The starting design was an antibody Fv modelled against a carboxypeptidase regulatory-like domain-containing protein from Pirellulaceae. Every structure and binding outcome here was computed rather than measured.

Target: MNTTKPYGYLWLGIVLLGLAPMLGCDKSVATHPVSGKVVLANGSPANGGIVKFRTTSEEGEMVKASGKIQSDGSFQLSTFEDGDGALEGDHEVILFSPASGDGNVSVAPNFASKYRNYETSGLKFAIAPGENDIVIQLEAR

Starting design: VH: QVQLVQSGAEVKKPGASVKVSCKAFGYDIKKYYMHWVRQAPGQGLEWVGWIIPYRNRTNYAQKFQGRVTMTRDTSISTAYMELSRLRSDDTAVYYCARDSDHSDGLAIWGQGTMVTVSS VL: DIQMTQSPSSVSASVGDRVTIACRASESVDYYLNWYQQRPGKAPQLLIYATSNLESGVPSRFSGSGSGTDFTLTINSLQPEDFATYYCQQEDKRPYTFGGGTKLEIK

Numbering ran sequentially along each chain, with binder residues marked VH or VL. CDR-H1 and CDR-H2 covered target G60 to V63 and F80. In CDR-H3, VH D99 and D104 formed salt bridges with target K64 and K52, respectively. VL lay across target I50, F96, P98 and A99, and VL D30 paired with target K68.

## Step 1: VL position 53

Changing N to Q at position 53 of VL left predicted binding about the same. The asparagine had hydrogen-bonded to target R116, whereas the longer glutamine rested against target F96, perhaps an even trade. The starting design remained the working design.

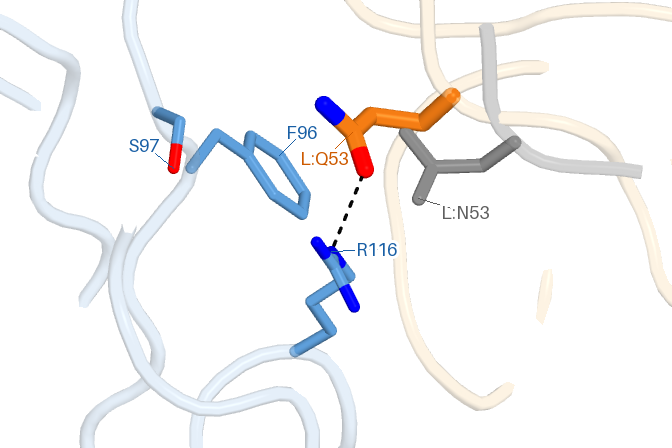
VL N to Q at position 53 near target F96, S97 and R116, with the old side chain gray, the new one orange and target residues blue. In every panel, a dashed line is a polar contact in that particular model; the text goes by what most predictions agree on, which may be fewer bonds.

## Step 2: VH position 33

With Y to F at position 33 of VH, predicted binding was far weaker, and the change was dropped. This CDR-H1 tyrosine had only grazed target M62, V63 and K64, yet the variant could not be placed reliably. The hydroxyl apparently mattered, though those faint contacts did not show why.

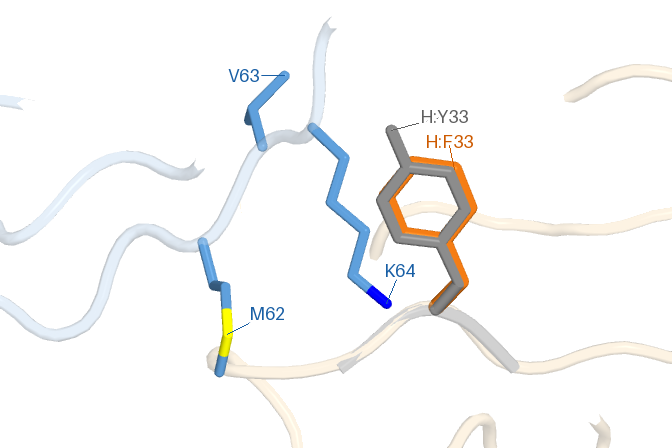
VH Y to F at position 33, overlaid on the earlier pose beside target M62, V63 and K64.

## Step 3: VH position 102

The change of H to N at position 102 of VH gave higher predicted affinity. The histidine had leaned on target E119. The asparagine instead lay against target N117, hydrogen-bonding to it and to the backbone of target Y118. A compact amide, able to donate and accept hydrogen bonds, probably suited this polar patch better. The variant became the working design.

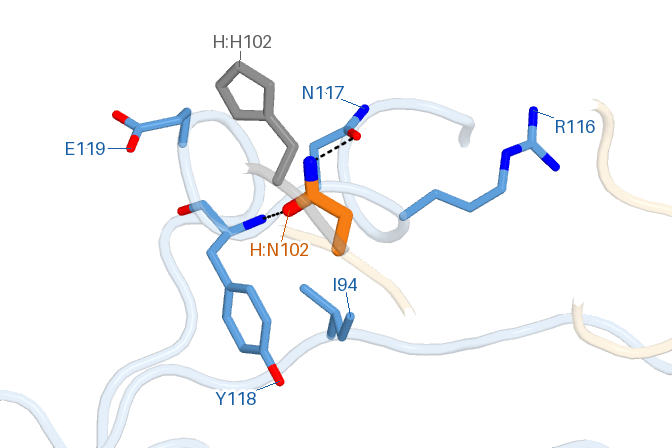
VH H to N at position 102, with target N117, Y118 and E119.

## Step 4: VH position 56

N to Q at position 56 of VH was far superior by the score and was carried forward. Neither residue held a steady contact with the target, but the neighbours in CDR-H2 rearranged. VH I52 reached target E61, and VH Y54 reached target G60. VH R57 took over a hydrogen bond to the target S28 backbone from VH R55, which also left target V29. The benefit was presumably indirect, arising from how the loop sat.

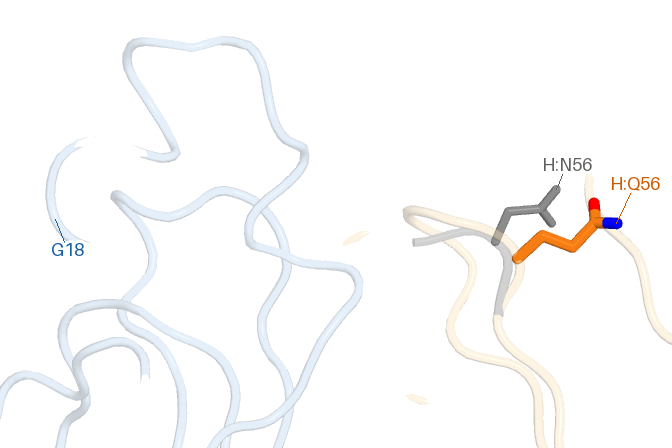
VH N to Q at position 56, with target G18.

## Step 5: VH position 57

After R to H at position 57 of VH, predicted affinity was lower. The arginine had made a salt bridge with target E61 and a hydrogen bond to the target S28 backbone. Histidine stayed against target F80 and added V29 but lost both polar links, probably because it was shorter and largely uncharged. Arginine stayed.

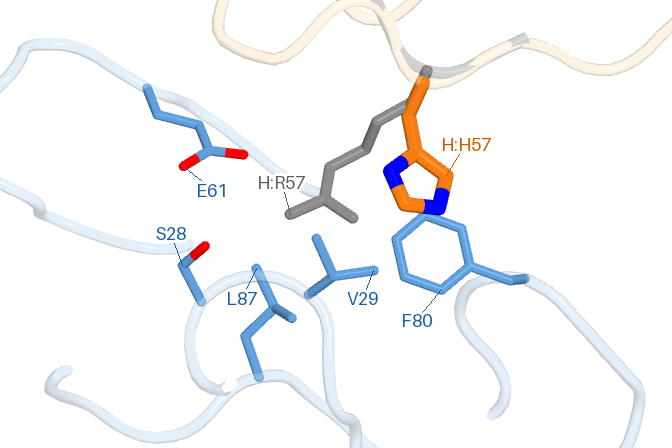
VH R to H at position 57, among target S28, V29, E61 and F80.

## Step 6: VH position 103

Changing S to G at position 103 of VH made predicted binding much weaker. The serine's backbone had hydrogen-bonded to target K64, while glycine only brushed target K52 and K64. The pose shifted, reshuffling contacts in CDR-H1 and CDR-H2. Glycine's flexibility may have loosened CDR-H3, and the change was discarded.

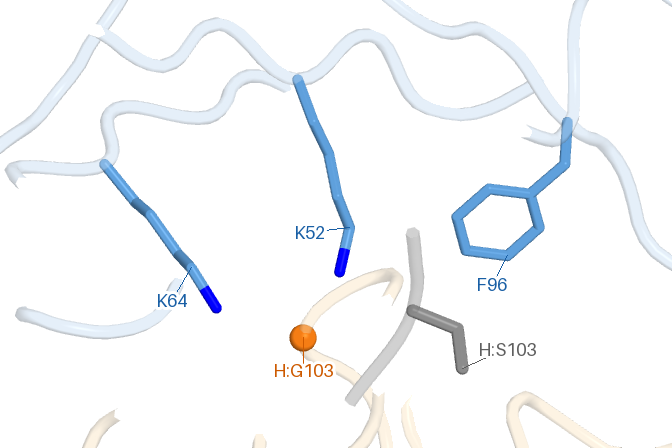
VH S to G at position 103, beside target K52, K64 and F96.

## Step 7: VH position 53

With P to S at position 53 of VH, predicted binding was stronger. Proline had made no lasting contact, whereas serine touched target E61. VH K30 also met target E61 and gained hydrogen bonds to the backbone of target E59 and M62, although VH K31, I52 and Y54 lost contacts along that stretch. Removing the rigid proline may have let both loops settle differently. Serine joined the working design.

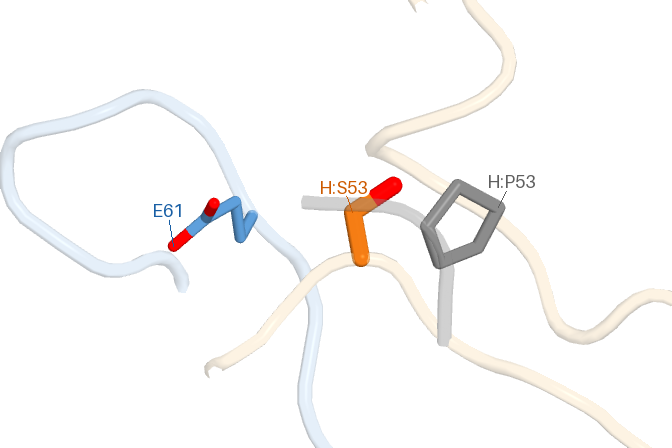
VH P to S at position 53, next to target E61.

## Step 8: VL position 91

E to D at position 91 of VL left predicted affinity essentially unchanged and was not kept. Neither acid in this CDR-L3 position engaged the target steadily. A new contact between VL Y31 and target G49 brought no evident benefit.

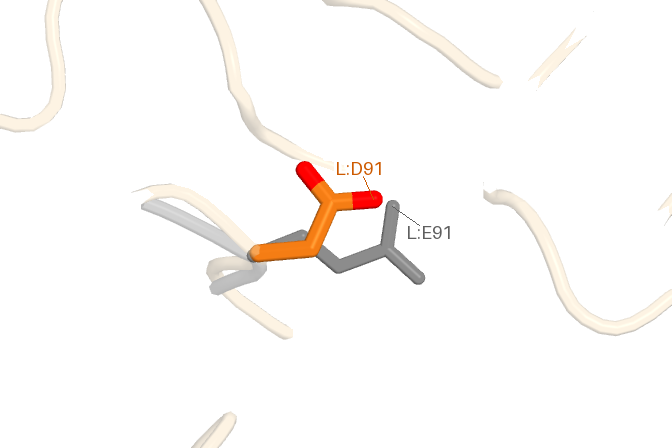
VL E to D at position 91, with no target residue near enough to draw.

## Step 9: VH position 54

The change of Y to E at position 54 of VH was far inferior by the score and was rejected. The tyrosine had nestled against target V63, F80 and L87. Glutamate lost that hydrophobic patch and only skimmed target E61, a like charge. New polar links, including a salt bridge from VH R55 to target E59, apparently could not compensate.

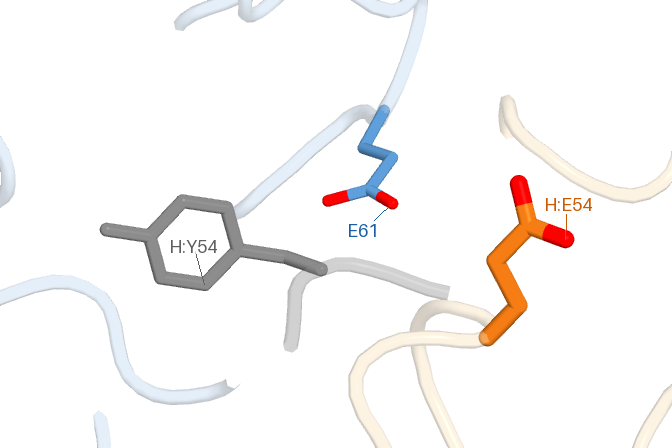
VH Y to E at position 54 near target E61, with the old binder overlaid on the new pose.

## Step 10: VH position 54

Y to K at position 54 of VH gave much lower predicted affinity, so tyrosine remained. Lysine's backbone hydrogen-bonded to target E61, but the contacts with target V63, F80 and L87 disappeared. Since both charges fared poorly, losing the ring's hydrophobic contact was a likelier cause than repulsion.

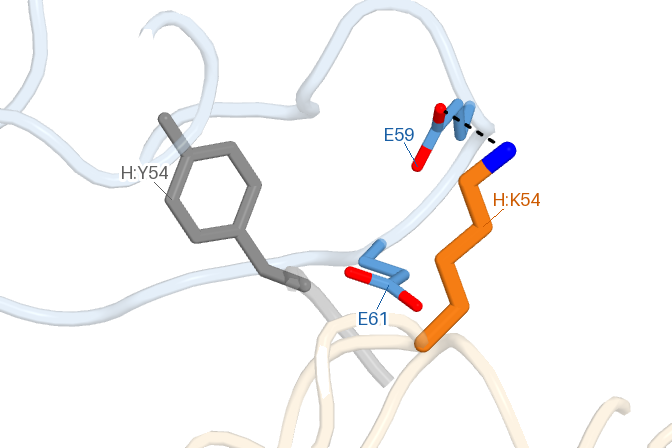
VH Y to K at position 54 near target E59 and E61, with the old binder overlaid on the new pose.

## Step 11: VL position 94

After R to S at position 94 of VL, the design was about level by the score. Arginine's hydrogen bond to the target F80 backbone vanished, and serine offered no steady replacement, suggesting that the bond contributed little. The working design stood.

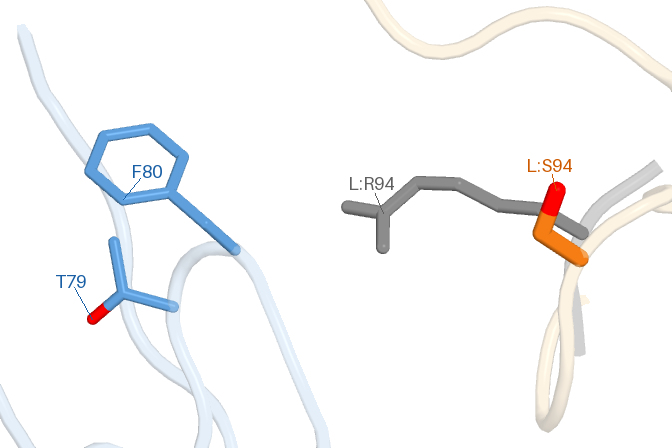
VL R to S at position 94, beside target T79 and F80.

## Step 12: VH position 104

Changing D to Y at position 104 of VH gave weaker predicted binding. Aspartate had formed salt bridges with target K52 and K64. Tyrosine instead lay against target I50, K52 and F96, while VL lost contacts with target F96 and A99. The bulky neutral ring gave up charge pairing and may have crowded VL. Aspartate was retained.

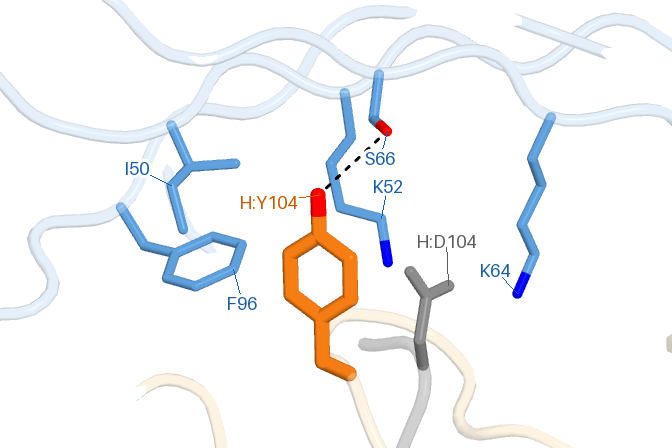
VH D to Y at position 104, among target I50, K52, K64 and F96.

## Step 13: VH position 54

With Y to V at position 54 of VH, predicted affinity was far lower. Valine touched target V29, E61 and V63 and made a backbone hydrogen bond to E61, but missed target F80 and L87. Hydrophobicity alone seemed insufficient without the reach of tyrosine, which stayed.

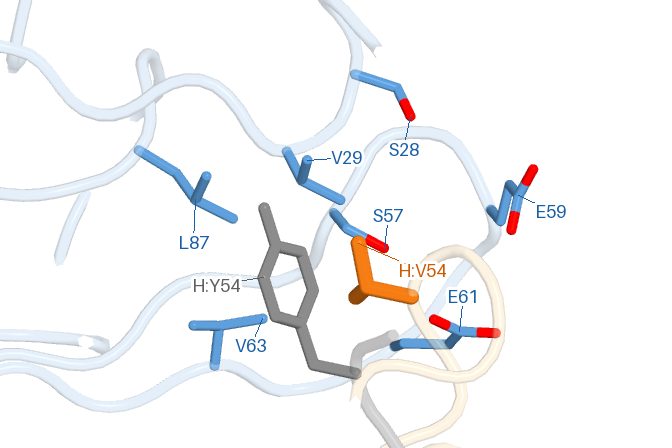
VH Y to V at position 54, with target V29, E61, V63 and L87.

## Step 14: VH position 30

K to R at position 30 of VH made no appreciable difference to predicted binding and was not adopted. Both residues lay along target G60 and E61 and hydrogen-bonded to the backbone of target E59 and M62. Either long, basic side chain appeared to serve.

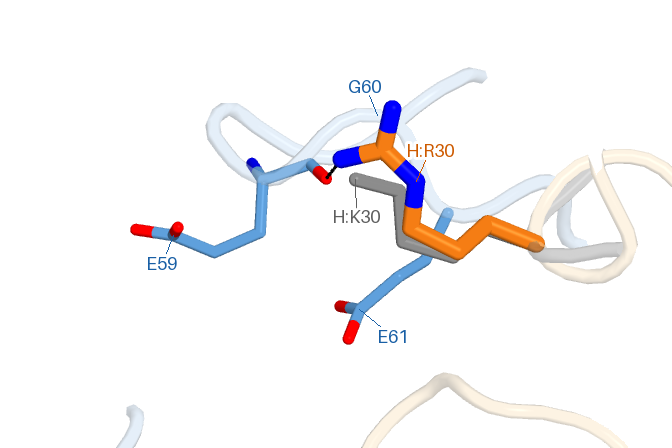
VH K to R at position 30, alongside target E59, G60 and E61.

## Step 15: VL position 92

Following D to Q at position 92 of VL, predicted affinity held roughly steady. The salt bridge to target K68 was lost, and VL Y31 gained contact with target G49. That bridge may have been dispensable because VL D30 also paired with target K68. The change was not kept.

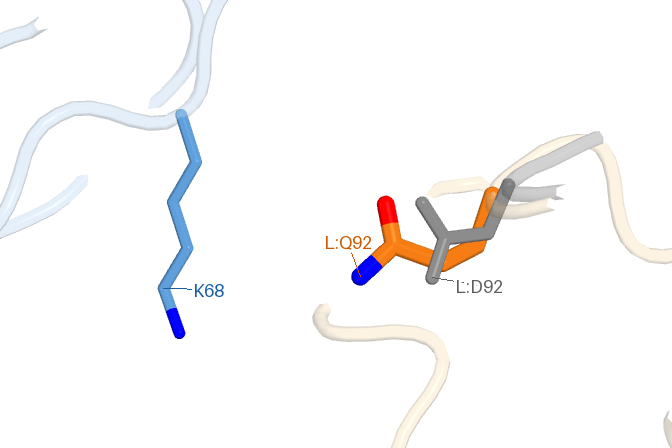
VL D to Q at position 92, near target K68.

## The resulting design

The best design carried three VH changes: H to N at position 102, N to Q at position 56 and P to S at position 53. Its predicted binding was far stronger than the starting design's, and its interface was modelled with confidence.

Final design: VH: QVQLVQSGAEVKKPGASVKVSCKAFGYDIKKYYMHWVRQAPGQGLEWVGWIISYRQRTNYAQKFQGRVTMTRDTSISTAYMELSRLRSDDTAVYYCARDSDNSDGLAIWGQGTMVTVSS VL: DIQMTQSPSSVSASVGDRVTIACRASESVDYYLNWYQQRPGKAPQLLIYATSNLESGVPSRFSGSGSGTDFTLTINSLQPEDFATYYCQQEDKRPYTFGGGTKLEIK

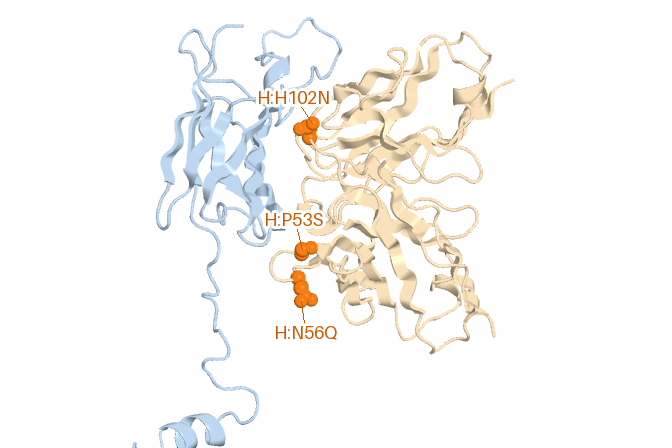
The final complex, with the target pale blue, the binder pale orange and side chains differing from the start as orange spheres.

In CDR-H3, the predictions favored acids at VH 99 and 104 facing the target's K64 and K52, serine at VH 103, and a small amide at VH 102 for target N117 and Y118. In CDR-H2, they favored a large aromatic at VH 54 spanning target V63, F80 and L87, supported by serine at VH 53, arginine at VH 57 and, apparently indirectly, glutamine at VH 56. VL Y31, Y32 and Y49 covered the hydrophobic surface around target I50 and F96, though they were never varied.

The changes tried at VH 30 and VL 53, 91, 92 and 94 were tolerated without gain. The predictions argued against removing the hydroxyl of VH Y33, placing a charged or small side chain at VH 54, and introducing histidine at VH 57, glycine at VH 103 or a bulky neutral ring at VH 104.